Student: The target is the plasmid stabilization system protein ParE from an unclassified Bosea.

Its sequence is: MTAADGVIRRIVAKIALAAEQPGIGAPRPELSQTSRILIEGRYVAIYEPQANGVLVLAVIHGMREPGTWL

The starting minibinder is: METSEFYVRLGGVRVRARLIRYPRRGRYLLVLYNEDDPDGTALFVQIFDADDDNDLTPRGPARPLASPAEVERWEREAAR

Modelled complex:
Amino acid sequence: MTAADGVIRRIVAKIALAAEQPGIGAPRPELSQTSRILIEGRYVAIYEPQANGVLVLAVIHGMREPGTWL
Amino acid sequence: METSEFYVRLGGVRVRARLIRYPRRGRYLLVLYNEDDPDGTALFVQIFDADDDNDLTPRGPARPLASPAEVERWEREAAR
């Protein structure tokens, strides 16, 4: 397992936490009405809550400008 | 090329995460599958560049709800 494996696993684990606790993600209505983001280290996961979980839309590097994320 | 898999629950969805490493290109491909969905659609696919082992950069667009053919295209791009 590489260091990059660990980074990706932590991002996915954070998304799993958001699926259980939807309030930890921040809404981003400028992206879409239902989009939310969460931050893991320097990464931003963009997702939509679903009735039974979440739909992951993108993982981006958080140093980029917010308006270019999608 | 190395492949690893791990499992996570995204709410009520059981997810099999597949992580494919392309060491000669310094890239990773992440694919998330719904364990309970037999049609083979991936919940998510994304390529990452790994120029620094601790600093992955997404490469190209992500694809939520990717068909098997789309996953194959992302695999070919990651290996290019």

All structures and changes in binding here are predictions, not measurements.

In the first round, is the binder substitution L10Y likely to harm binding?

Tutor: Yes, it is likely harmful. On the binder's first strand, L10 rests against target I15, A16 and V54. Tyrosine keeps A16 but shifts to target L17 and E20, and binder G12 and V13 lose hold of target N52. The starting design remains the reference, the best so far, on which the next substitution is made and judged.

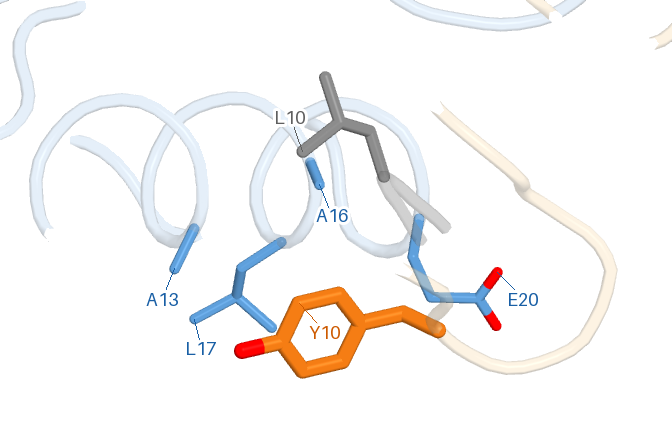
L10Y near target A13, A16, L17 and E20, with the old binder overlaid on the new pose, the old side chain gray, the new one orange and target residues blue. The close-ups each come from a single predicted structure, whose polar contacts are dashed; some don't hold up in repeat predictions, and the text doesn't count them.

Student: F44I would impair recognition of the target. True?

Tutor: True, predicted recognition is severely impaired. F44, on the binder's fourth strand, lies along the target strand from V56 to V59. With isoleucine, no reliable bound arrangement emerges. A smaller, branched side chain probably cannot cover this surface as a flat ring does.

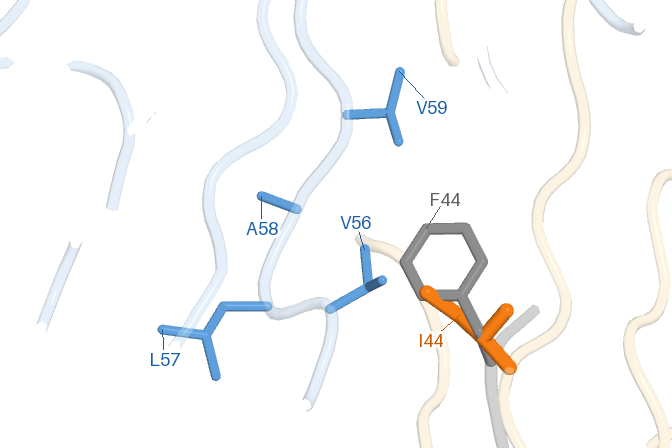
F44I beside target V56, L57, A58 and V59.

Student: How does L10F affect affinity for the target?

Tutor: Predicted affinity increases. Phenylalanine keeps leucine's contacts with target I15, A16 and V54 and adds V12. Binder G12 still hydrogen-bonds to target N52, in altered form, while binder F44 loses target L57. This nonpolar patch seems to welcome a ring, which suggests that tyrosine's trouble is its hydroxyl. L10F joins the reference.

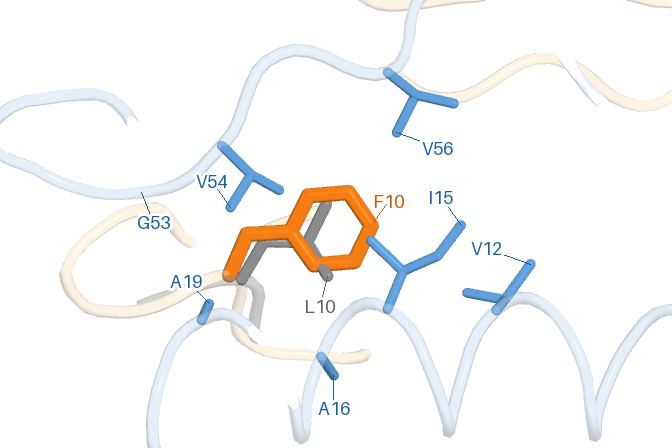
L10F among target V12, I15, A16 and V54.

Student: Characterise the effect of F44L on binding.

Tutor: Very unfavourable: modelled binding suffers greatly. The ring touches target V56, A58 and V59, whereas leucine reaches only V56. Binder Q46 gains a hydrogen bond to the backbone of target V59, but contacts with target N52, T2 and I8 drop away elsewhere. Being hydrophobic is apparently not enough here.

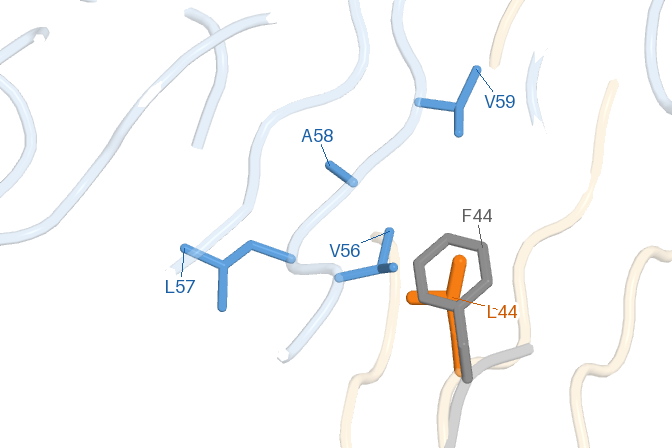
F44L alongside target V56, L57, A58 and V59.

Student: Is N54G likely to be harmful to binding?

Tutor: No, it is likely beneficial. On the binder's fifth strand, N54 leans on target A3, while glycine only grazes target A3, A4, V7 and Y43. The contacts do not explain the gain, though removing the side chain may ease crowding or let the backbone settle more comfortably. The reference now carries L10F and N54G.

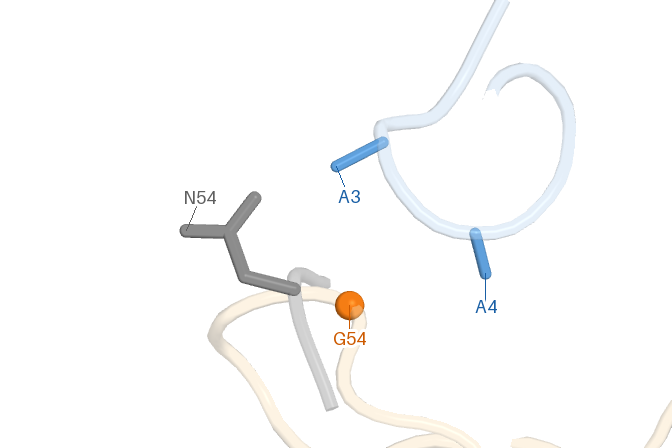
N54G next to target A3 and A4.

Student: Y28S would impair recognition. Is that true?

Tutor: True, recognition is predicted to fall sharply. Y28, on the binder's third strand, hydrogen-bonds to target T2 and presses against A4 and I8 in the target helix. With serine, the binder cannot be placed with confidence. Serine retains a hydroxyl, but presumably lacks both the reach for that bond and the bulk to cover the helix.

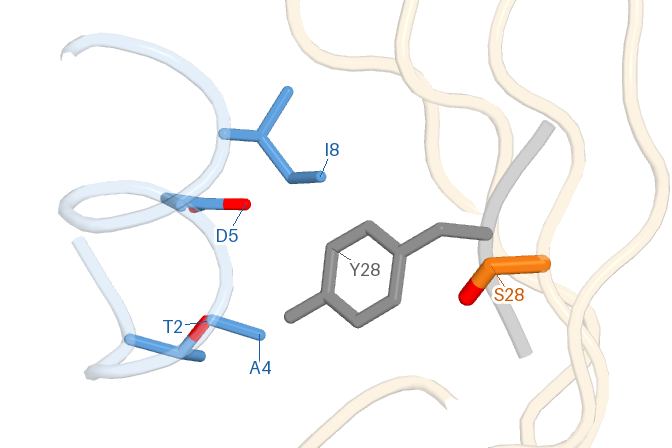
Y28S with target T2, A4, D5 and I8.

Student: Evaluate the effect of L19K on affinity.

Tutor: Computed affinity decreases. L19, on the binder's second strand, sits against target D5 and I8. Lysine keeps both and forms a salt bridge with D5, yet binder F48 loses target I8. The charge pair may not repay the cost of bringing a charge to the edge of a hydrophobic cluster, so leucine stays.

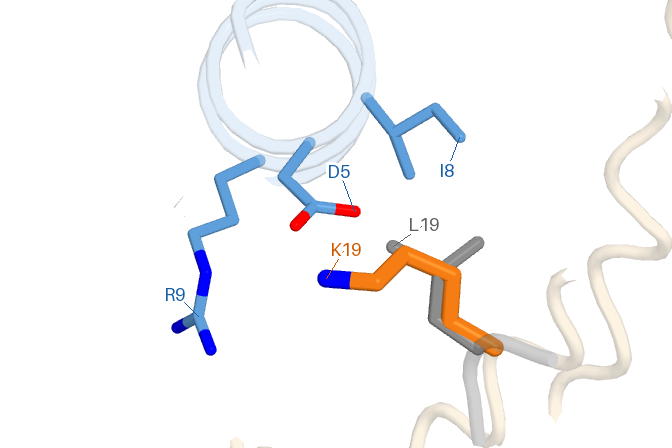
L19K near target D5, I8 and R9.

Student: How would you characterise the effect of F6D?

Tutor: Strongly unfavourable: predicted binding suffers badly. F6, on the binder's first strand, lies against target R9 and V12, and the aspartate variant yields no dependable complex. An acid beside arginine might look attractive, but the ring probably serves to cover valine and the nonpolar stem of arginine, which a short, charged group does poorly.

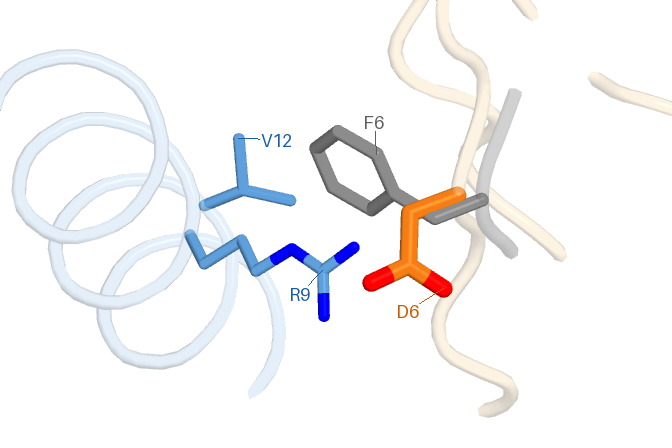
F6D beside target R9 and V12.

Student: Is F48E likely to hurt binding?

Tutor: Yes, it is likely very harmful. From the binder's fourth strand, F48 bridges I8 on the target helix and V59 on a target strand. With glutamate, the binder's placement becomes uncertain. The likely reason is that a carboxylate would have to shed water between nonpolar side chains that offer nothing in return.

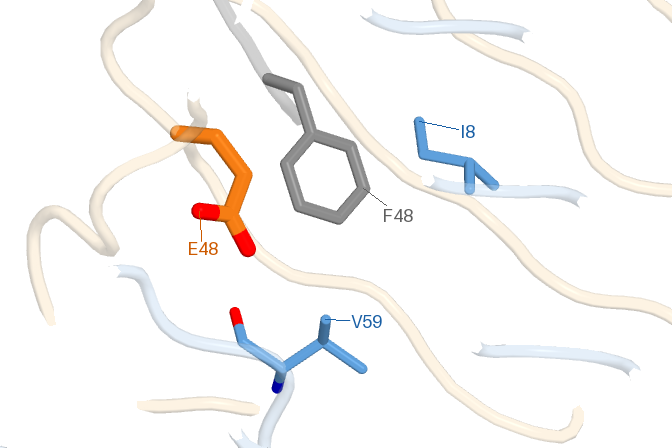
F48E with target I8 and V59.

Student: L56A would impair recognition of the target. True?

Tutor: True, recognition is expected to weaken. L56, on the binder's fifth strand, nestles among target A4, V7, I8 and Y43. Alanine preserves the backbone hydrogen bond to Y43 but no longer packs against that residue, and binder D55 loses its salt bridge with target R42. A larger side chain seems necessary to fill this space.

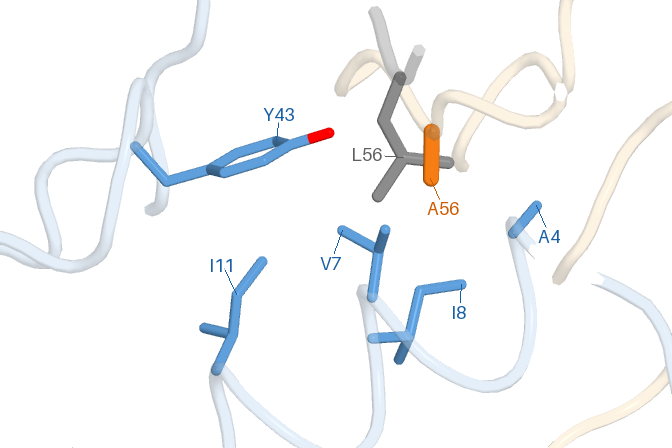
L56A among target A4, V7, I8, I11 and Y43.

Student: What does L19H do to affinity?

Tutor: Predicted affinity decreases. Histidine hydrogen-bonds to target D5 but gives up leucine's contact with target I8. Binder F48 also loses I8, and binder Y28 loses its bond to target T2. As with lysine, a polar link to D5 appears to be worth less than undisturbed packing around I8.

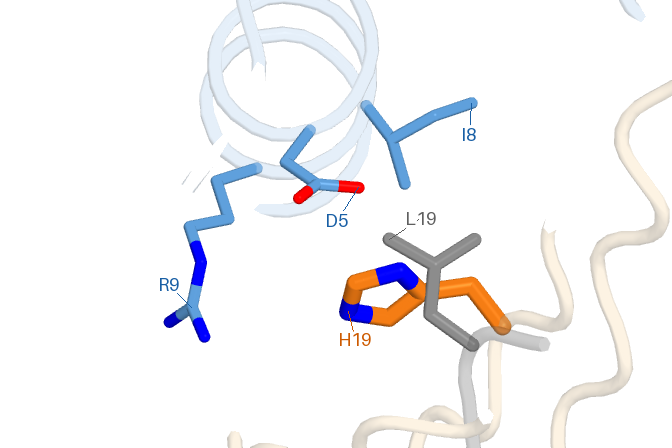
L19H near target D5, I8 and R9.

Student: Characterise the effect of F44Y on binding.

Tutor: Unfavourable: modelled binding suffers. Tyrosine retains target V56, A58 and V59 and adds a hydrogen bond to the V59 backbone, while binder D55 gains a salt bridge with target R64. These contacts do not account for the decline. Perhaps burying the hydroxyl costs more than its bond returns. The reference keeps phenylalanine.

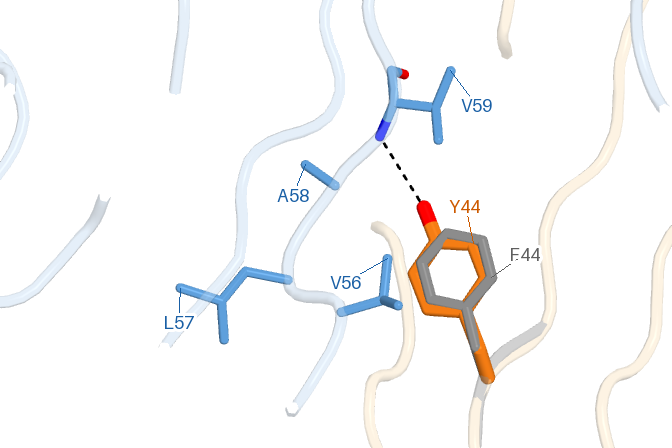
F44Y alongside target V56, L57, A58 and V59.

Student: Is G60L likely to be harmful?

Tutor: No, it is likely to benefit binding. G60, in a binder loop, has no consistent partner, whereas leucine reaches target I60. Binder F44 trades target V59 for L57, and binder Q46 now touches V59 and bonds to its backbone. That bond also appears in variants that fare worse, so the new hydrophobic contact is the more plausible cause. G60L joins L10F and N54G in the reference.

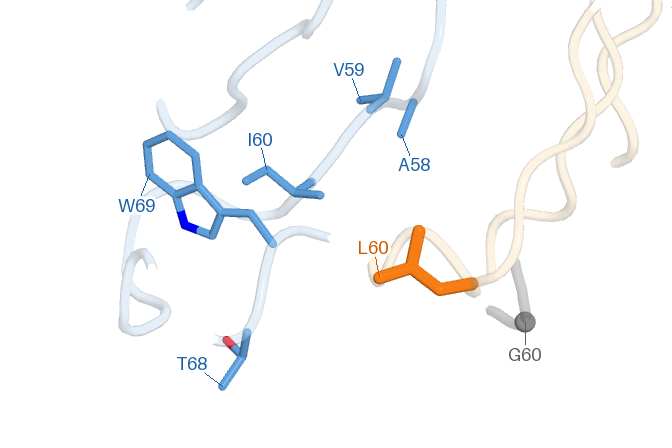
G60L with target A58, V59, I60, T68 and W69.

Student: V13Y would impair recognition. True or not?

Tutor: True, predicted recognition is impaired. V13, on the binder's second strand, rests on N52 in a target loop. Tyrosine merely brushes target N52, G53 and V54, and binder F10 loses a contact it has with target V56 in the reference. The ring may be too bulky to sit where valine does.

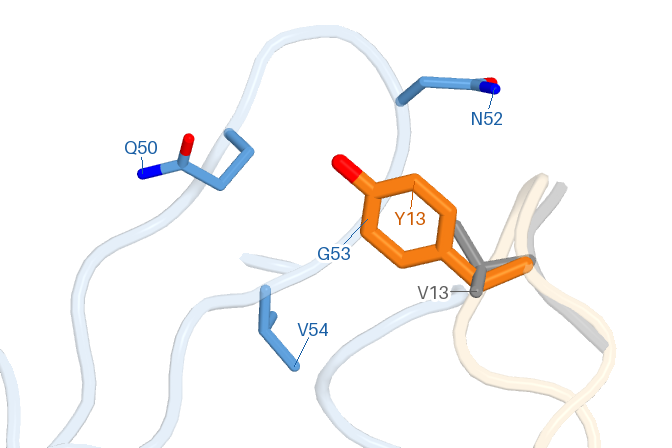
V13Y near target Q50, N52, G53 and V54.

Student: Evaluate the effect of G11I on affinity.

Tutor: Affinity is expected to decrease. G11, in the loop after the binder's first strand, lightly touches target A19, and isoleucine skims target E20 instead. Binder V8 and F10 both leave target V12, with V8 gaining target A13 and A16 and F10 gaining L17. A branched residue may distort the turn and displace the strand along the helix.

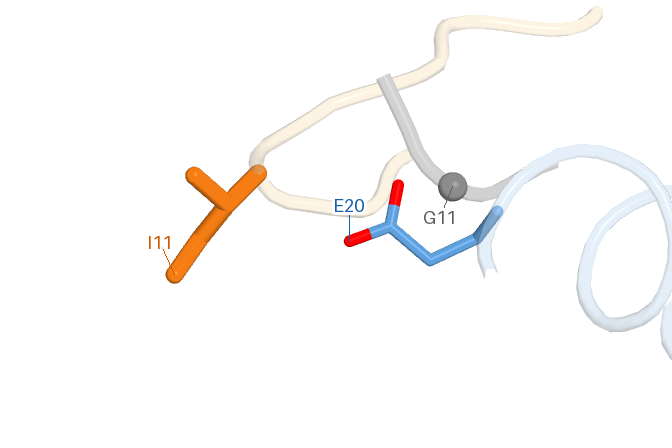
G11I beside target E20, with the old binder overlaid on the new pose.

Student: And how would you characterise G11N?

Tutor: Neutral: predicted binding is essentially unaltered. Asparagine makes fuller contact with target A19 than glycine does, and the other contacts hold. It readily adopts turn conformations that suit glycine, which could explain why it is tolerated where isoleucine is not. With no clear gain, the reference keeps glycine.

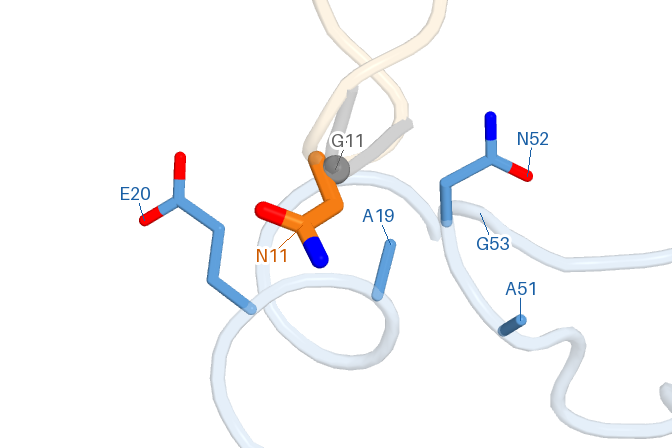
G11N near target A19, E20, A51, N52 and G53.

Student: Is F6Y likely to harm binding?

Tutor: No, it is likely neutral. Tyrosine stays against target R9 but loses V12, while binder V8 and F10 lose target V12 and V56 respectively. Set beside the aspartate result, this suggests that an uncharged ring against R9 matters more than its exact contacts. The reference is unchanged.

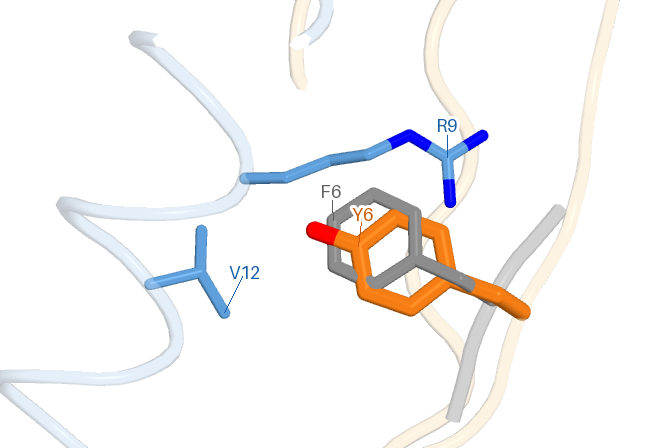
F6Y beside target R9 and V12.

Student: L56I would impair recognition of the target. True?

Tutor: Not true; predicted recognition stays about steady. Isoleucine loses target I8 but retains A4, V7 and Y43, along with the backbone hydrogen bond to Y43. Unlike alanine, it still packs against that tyrosine, which may be why it serves about as well as leucine. Leucine stays in the reference.

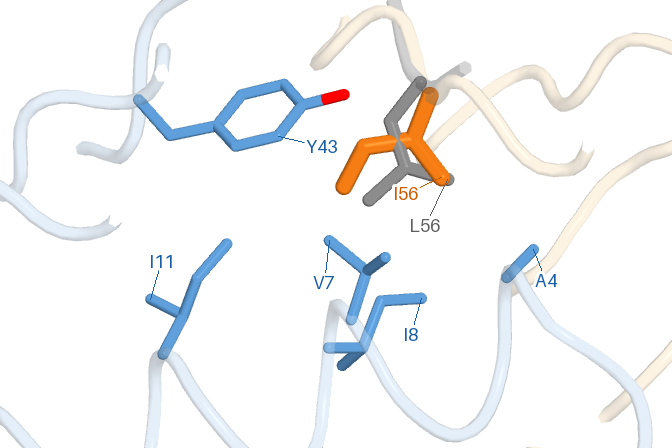
L56I among target A4, V7, I8, I11 and Y43.

Student: What is the effect of P58S on affinity?

Tutor: Computed affinity decreases. P58, on the binder's fifth strand, fits against target Y43, V59, I60 and H61. Serine makes only a glancing contact with target R64, while binder L60 loses target I60 and binder L30 loses target V12. Proline probably supplies both a nonpolar surface and a rigid backbone that positions the following loop.

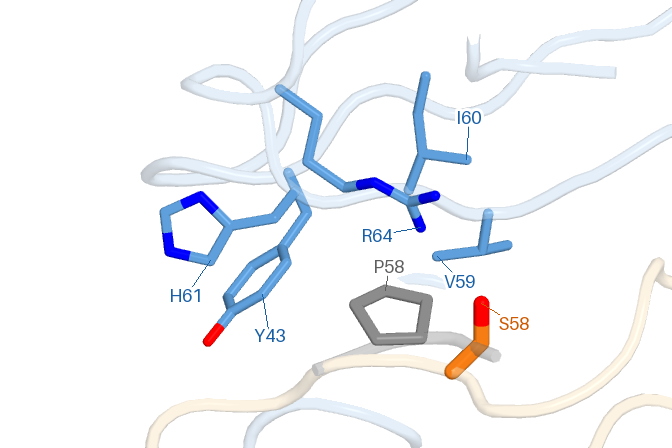
P58S with target Y43, V59, I60, H61 and R64.

Student: Which design is best overall?

Tutor: The one carrying L10F, N54G and G60L. It is predicted to bind far better than the start, and its interface is modelled with confidence.

Its sequence is: METSEFYVRFGGVRVRARLIRYPRRGRYLLVLYNEDDPDGTALFVQIFDADDDGDLTPRLPARPLASPAEVERWEREAAR

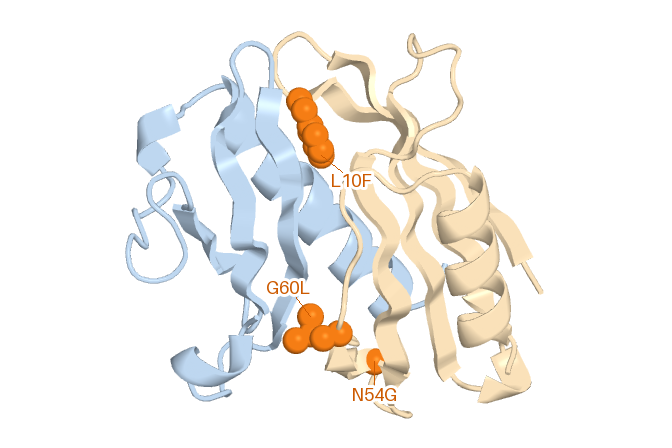
The whole final complex, with the target pale blue, the binder pale orange and the substitutions L10F, N54G and G60L as orange spheres.

Student: What does this target want from a binder?

Tutor: The predictions favour broad nonpolar coverage of the target helix from A4 to A16 and the target strand from V54 to I60. On the binder, that means phenylalanine at 10, 44 and 48, tyrosine at 28, and either ring at 6. They also favour leucine at 19 and 60, leucine or isoleucine at 56, and proline at 58. Compact residues suit the edges: glycine at 54, valine at 13, and glycine or asparagine at 11.

They argue against shrinking binder positions 28, 44 or 56, replacing proline 58 with serine, putting acids at 6 or 48, adding a hydroxyl at 10 or 44, and placing bulky residues at 11 or 13. A new hydrogen bond or salt bridge is no guarantee of improvement: at 19 and 44, the predictions prefer a well-fitting nonpolar side chain.